Researcher: The target is a DUF736 domain-containing protein from Hyphomicrobiales, possibly just one domain of it.

Target sequence: MAVIGEFKSNGNGIVGNVRTLTVGFKARLNPIDRVSRDAPDFRITAGNGVEVGAGWNQVSNDGEPYISVKLDDPSFNVPIIAALWPSQTDGDYALIWNRPKRDA

Starting design, a 75-residue minibinder: SSARSRETRERIRRAREARRRRLAGMSEADFERWLERKLAELRAEGYDDPDNEEVVDFFYAYYRARYREAKRAAQ

In silico complex, binder last:
Amino acid sequence: MAVIGEFKSNGNGIVGNVRTLTVGFKARLNPIDRVSRDAPDFRITAGNGVEVGAGWNQVSNDGEPYISVKLDDPSFNVPIIAALWPSQTDGDYALIWNRPKRDA
Amino acid sequence: SSARSRETRERIRRAREARRRRLAGMSEADFERWLERKLAELRAEGYDDPDNEEVVDFFYAYYRARYREAKRAAQ
């Protein structure tokens, strides 16, 4: 796993930066009303307003709330799968990348 | 629509309350032992990831903050 971003709540969204070795952009998680059981809770836009992903409110097996994040764009080789975790400071979040597991 | 969104928020609220009660019921010594095991699991899972220690450091601060909040709320 790795930390790939820092985000802050600003009252009408969660805004921050996504940064890896080859990817860097500003992003915003925009709350949306869900229209179905599987619909996301957030639409994720880049700094230029382009939609780049979605987020889902989740609860871990330990009962910890977090936001599941999927970022995908035609320029990405594979989708970025991550989790947004609230930090110790209220309103601050870390975006933690999950290494895909592949069994041999 | 807004009904499904309300259900999600309520589910999250209940999860936070249940977590708060669980953590508040731990002595400081029990919490420290639980945290040590949790961090060991994170290190084992990310053993071959060079950036995994930053994630471990994040969760160290995360769980300690949640424990402090739970103890304060239990007044």

Where is the site?

Modeller: It spans strands and loops. The binder's first helix runs past target Arg34, Val59 and Pro65, its second approaches target Asp62, and its third covers target Met1, Trp85 and Ile96. All structures and binding outcomes here are predicted, not measured. Each variant is compared with the parent, the best design so far.

Researcher: What do p.Glu7Ala and p.Ala61Gly do together?

Modeller: The pair is predicted to be helpful and becomes the parent. Position 7, in the first helix, has no stable target contact either way, and position 61, in the third, only grazes target Gln88 before and after. The contacts don't explain the gain.

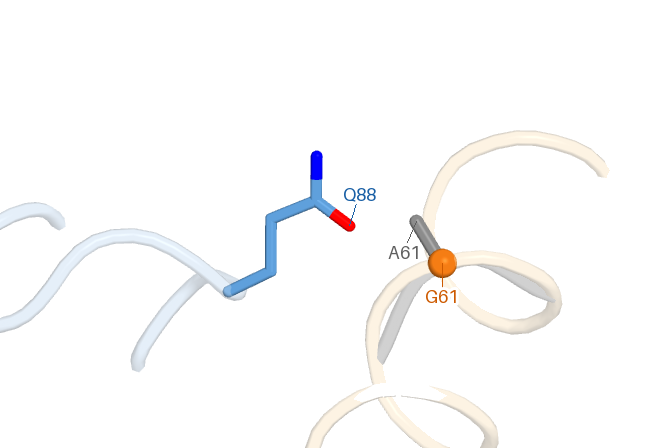
Close-up of p.Ala61Gly by target Gln88, with the old side chain gray, the new orange and target residues blue. Dashes in these pictures mark polar contacts in a single prediction; the text goes by what most predictions agree on, which may be fewer bonds.

Researcher: What about p.Asn52Phe, in the third helix?

Modeller: It is predicted to be harmful, so the parent stays. Asparagine hydrogen-bonds to the backbone of target Met1, whereas phenylalanine only leans on that residue. The ring may be too bulky here.

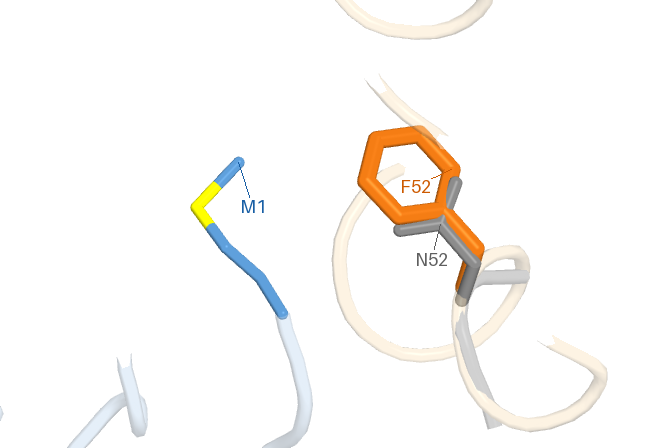
Position 52 with p.Asn52Phe, beside target Met1.

Researcher: And p.Arg22Trp with p.Asn52Ala?

Modeller: This combination is predicted to be harmless, with no real change, and isn't kept. The replacements give up hydrogen bonds to the backbones of target Asp62 and Met1, respectively. Binder Arg19 picks up the Asp62 bond, perhaps compensating. The Met1 bond seems dispensable, at least in this pairing.

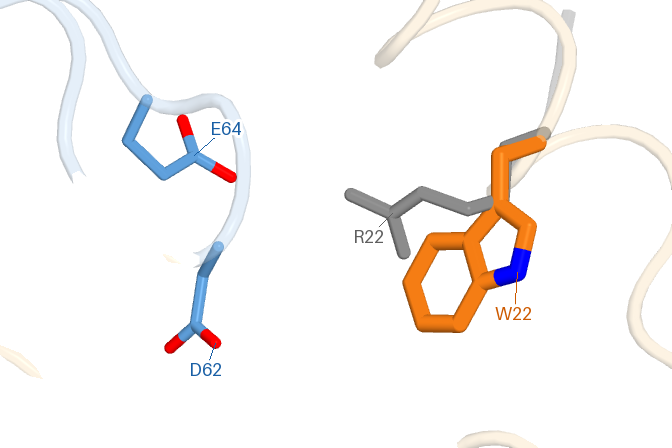
The p.Arg22Trp replacement near target Asp62 and Glu64.

Researcher: How does p.Arg4Val fare, early in the first helix?

Modeller: The variant is more likely to bind, by the model, and becomes the parent. Arginine touches target Ser36 and hydrogen-bonds to the backbone of target Val35; valine rests against target Arg34 and Ser36. Binder Ser2 gains hydrogen bonds to target Asp33 and Arg34, while binder Ser1 loses its bond. A shorter, uncharged side chain may suit this arginine-bearing loop.

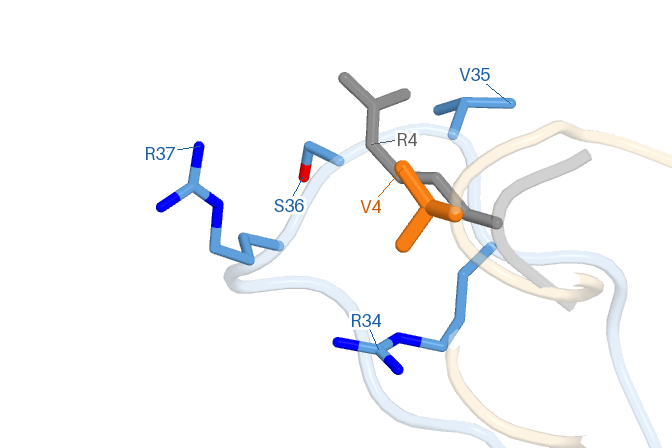
View of p.Arg4Val with target Arg34, Val35, Ser36 and Arg37.

Researcher: What happens with p.Arg68Leu?

Modeller: It is predicted to be very harmful and is dropped. The complex can no longer be modelled reliably. Since this third-helix arginine holds no lasting target contact, the interface offers no explanation.

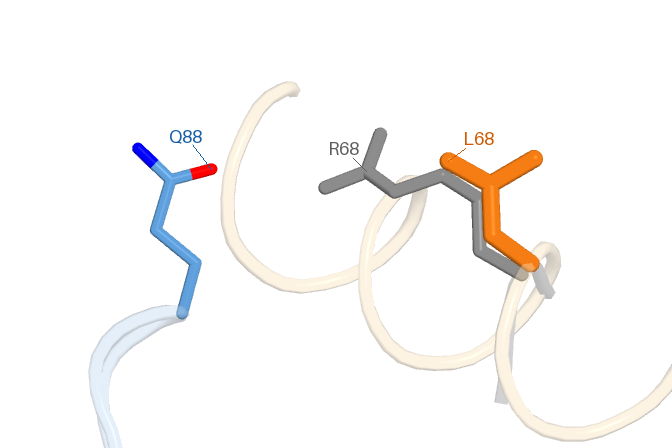
The p.Arg68Leu variant laid onto the parent's pose, near target Gln88.

Researcher: And p.Arg16Lys, in the first helix?

Modeller: This is predicted to be helpful and is carried forward. Both positive side chains lie against target Pro65. Elsewhere, binder Arg11 gains contact with target Val59, and binder Arg22 loses its bond to target Asp62. The helix may settle differently, but the cause is unclear.

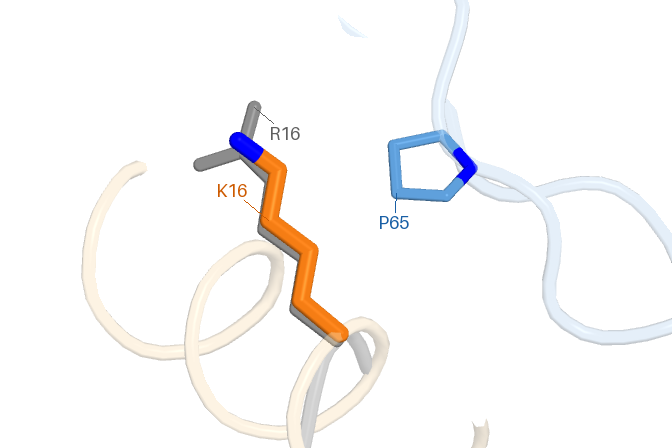
Close-up of p.Arg16Lys at target Pro65.

Researcher: What of p.Ser5Trp with p.Arg19Asn?

Modeller: That variant is far less likely to bind, by the model, and is discarded. Serine hydrogen-bonds to target Asp33 and Arg34, whereas tryptophan just brushes target Arg34 and Asp41, and binder Ser2 loses its bonds too. At position 19, a salt bridge to target Glu64 becomes a neutral hydrogen bond. Either loss could matter.

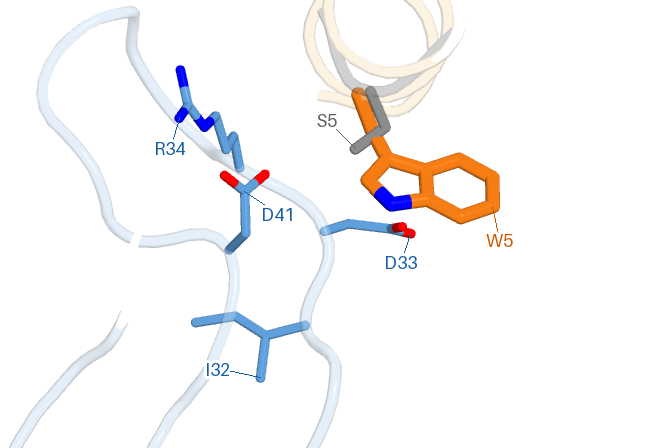
The p.Ser5Trp replacement among target Ile32, Asp33, Arg34 and Asp41.

Researcher: How about p.Arg22Leu?

Modeller: It is predicted to be strongly harmful, and the parent stands. This first-helix arginine now forms a salt bridge with target Glu64, while leucine makes no lasting contact. Losing the charge pair may be the cause. Tryptophan is tolerated in the earlier pairing, but there the arginine it replaces has a different contact.

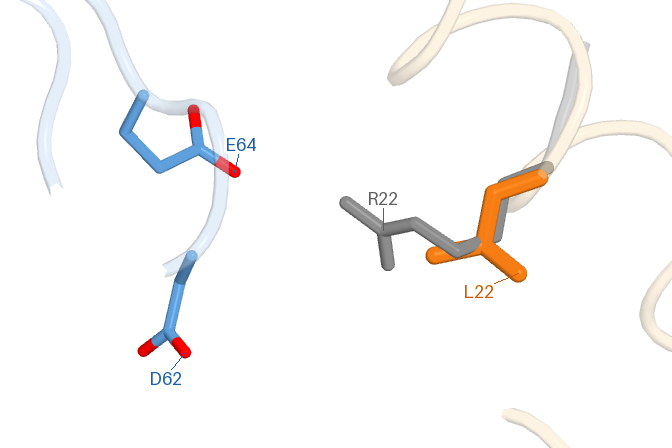
Position 22 with p.Arg22Leu, near target Asp62 and Glu64.

Researcher: And p.Ala15Phe with p.Leu42Trp?

Modeller: Together they are predicted to be very harmful and aren't kept. No dependable arrangement of the complex emerges. In the parent, the alanine sits against target Val59 and the second-helix leucine skims target Met1. Either larger ring might crowd the interface.

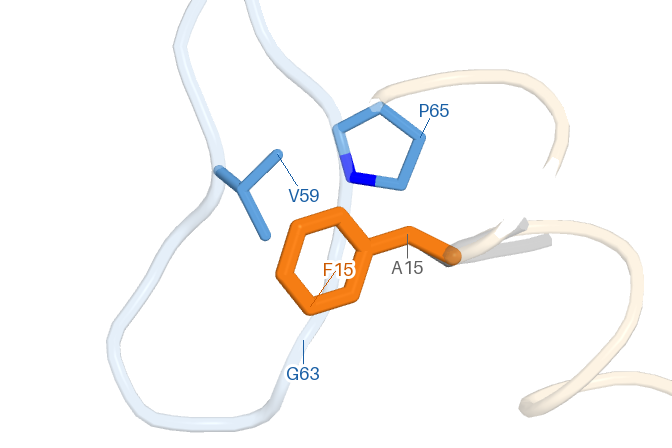
View of p.Ala15Phe with target Val59, Gly63 and Pro65.

Researcher: What do p.Asp51Gly and p.Lys71Leu do, in the third helix?

Modeller: They give a variant more likely to bind, by the model, which becomes the parent. Aspartate presses against target Ala2, whereas glycine lightly touches target Met1 and Ala2. Position 71 stays out of contact. Binder Asp49 gains contact with target Arg99, perhaps through the extra room, though neither replacement can be credited alone.

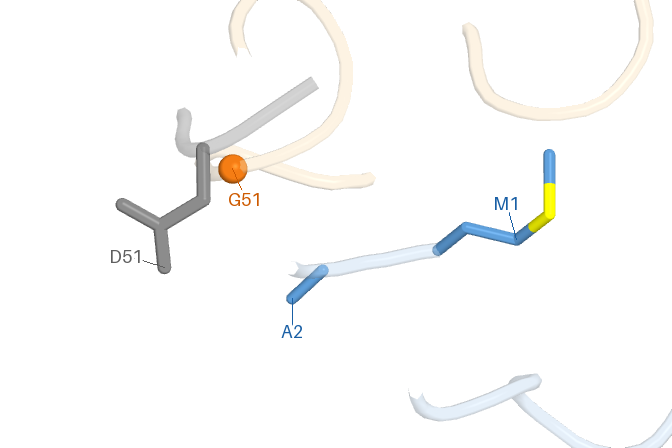
Close-up of p.Asp51Gly beside target Met1 and Ala2.

Researcher: What about p.Ala15Leu with p.Tyr62Ile?

Modeller: The pair is predicted to be severely harmful and is set aside. Leucine still meets target Val59. Tyrosine hydrogen-bonds to target Glu64 and lies against target Trp85 and Pro86, but isoleucine, lacking both ring and hydroxyl, meets target Ser87 and Gln88 instead. Binder Ser2 also loses its bonds. Losing the tyrosine is a plausible cause, as is bulk at 15.

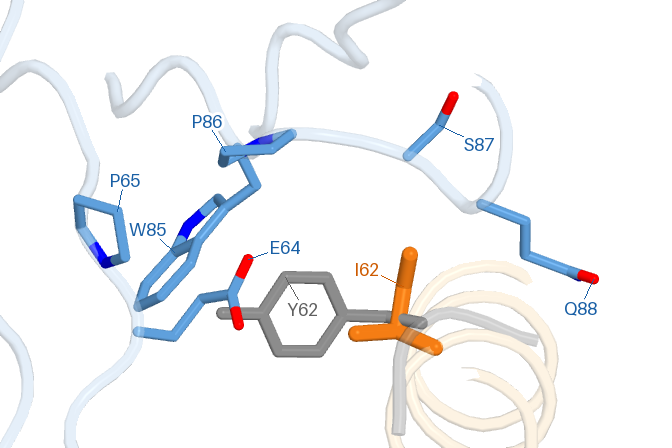
The p.Tyr62Ile replacement with target Glu64, Pro65, Trp85, Pro86, Ser87 and Gln88.

Researcher: And p.Val4Ile with p.Arg68Glu?

Modeller: These are predicted to be harmless but bring no gain, so the parent stays. Isoleucine keeps valine's contacts and adds target Val35. Glutamate loses arginine's faint touch on target Gln88. Given leucine's result, position 68 may need polarity rather than positive charge.

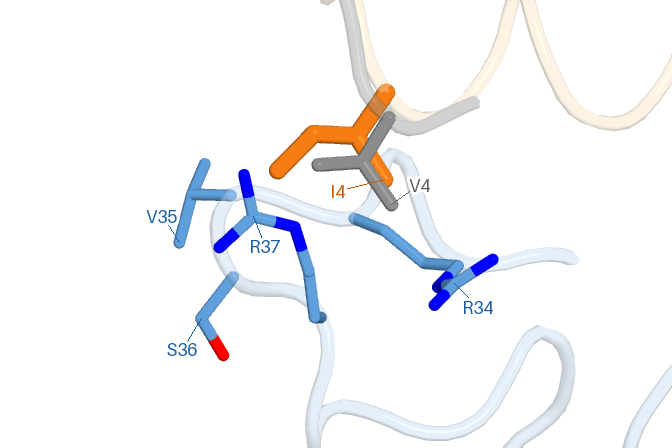
View of p.Val4Ile along target Arg34, Val35, Ser36 and Arg37.

Researcher: How does p.Gly51Trp do?

Modeller: The variant is less likely to bind, by the model, and is dropped. Tryptophan makes fuller contact with target Ala2, but binder Asp49 loses its close contact with target Arg99, and binder Asn52 loses a bond to target Met1. Bulk here seems to displace the neighbours.

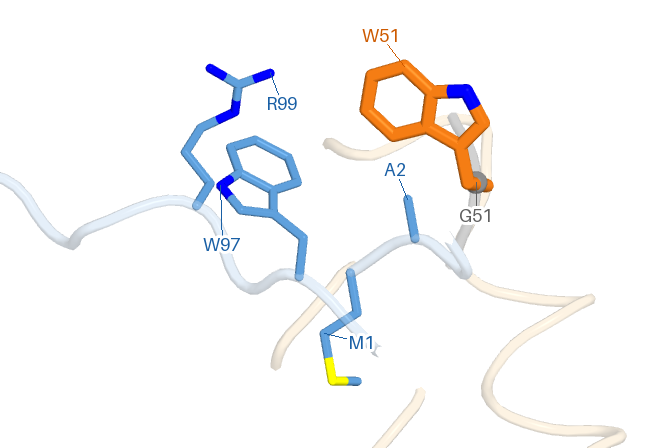
Position 51 with p.Gly51Trp, near target Met1, Ala2, Trp97 and Arg99.

Researcher: And p.Lys38Glu, in the second helix?

Modeller: It is predicted to be very harmful, leaving the parent in place. Lysine forms a salt bridge with target Asp62. Glutamate puts a negative charge beside that same acid, probably turning attraction into repulsion.

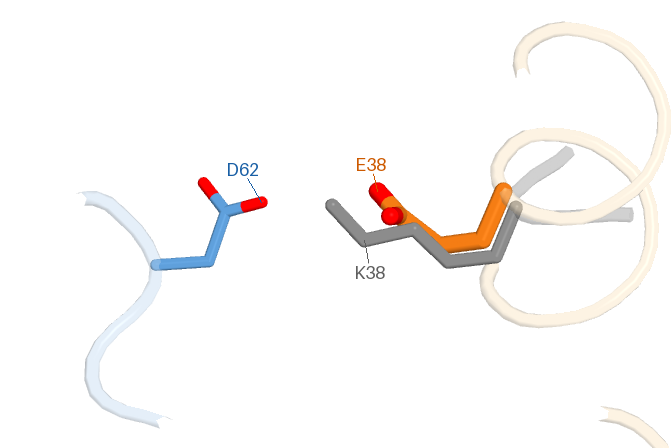
Close-up of p.Lys38Glu at target Asp62.

Researcher: What about p.Val4Arg with p.Gly51Asp?

Modeller: Restoring these starting residues is predicted to be harmful, and they aren't kept. Arginine touches target Ser36 but loses valine's contact with target Arg34, and aspartate again presses on target Ala2. Binder Ser2 loses its bonds to target Asp33, and binder Asp49 its bond to target Met1. This fits the earlier results without separating the positions.

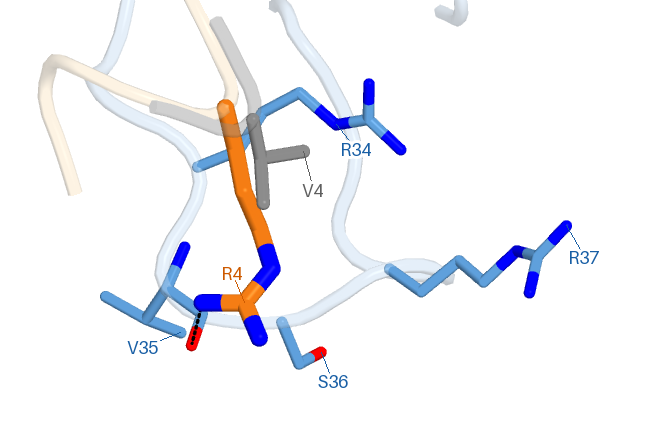
The p.Val4Arg replacement with target Arg34, Val35, Ser36 and Arg37.

Researcher: And p.Arg19Phe with p.Ala40Glu?

Modeller: This variant is less likely to bind, by the model, so the parent remains. Phenylalanine touches target Glu64 but cannot keep arginine's salt bridge, and the hydrogen bond to that glutamate passes from binder Tyr62 to Tyr63. Position 40, in the second helix, makes no stable contact either way, so position 19 is the likelier cause.

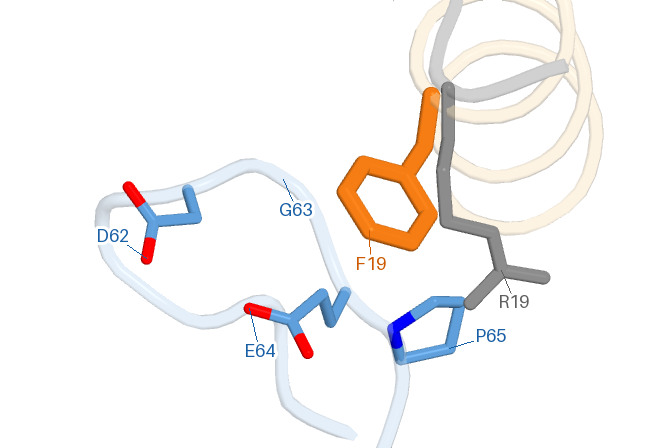
View of p.Arg19Phe with target Asp62, Gly63, Glu64 and Pro65.

Researcher: Which design is best overall?

Modeller: The one carrying p.Arg4Val, p.Glu7Ala, p.Arg16Lys, p.Asp51Gly, p.Ala61Gly and p.Lys71Leu. By the model, it is far more likely to bind than the start, and its interface is confidently predicted.

Final design: SSAVSRATRERIRRAKEARRRRLAGMSEADFERWLERKLAELRAEGYDDPGNEEVVDFFYGYYRARYREALRAAQ

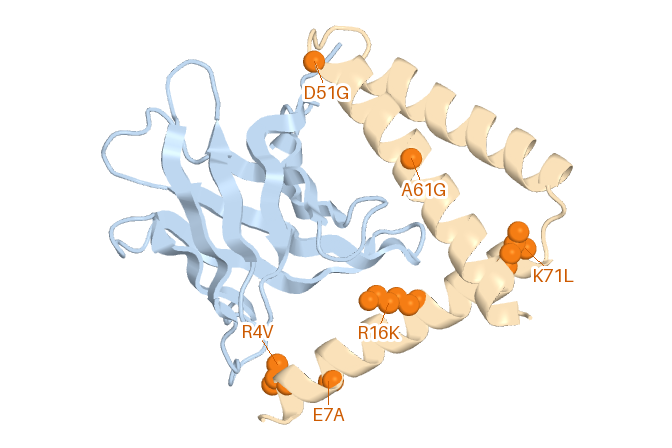
The whole final complex, with the target pale blue, the binder pale orange and side chains that differ from the start as orange spheres.

Researcher: What does this target want from a binder?

Modeller: The predictions favor positive side chains at binder positions 19, 22 and 38, facing target Asp62 and Glu64, with the clearest evidence at 38. Along the target's Asp33 to Ser36 loop, they favor a branched hydrophobic residue at binder position 4, flanked by hydrogen-bonding serines at 2 and 5.

Binder Val55, Phe58 and Phe59 cover the hydrophobic patch around target Trp85 and Ile96, though no variant tests them. Beside them, binder Tyr62 supplies a ring and a hydroxyl, and binder Asp49 pairs with target Arg99.

In the binder, the predictions favor lysine over arginine at 16 and glycine at 51. They argue against an acid at 38, leucine at 22 or 68, large rings at 51 or 52 and, on evidence from paired replacements only, bulk at 5 or 15.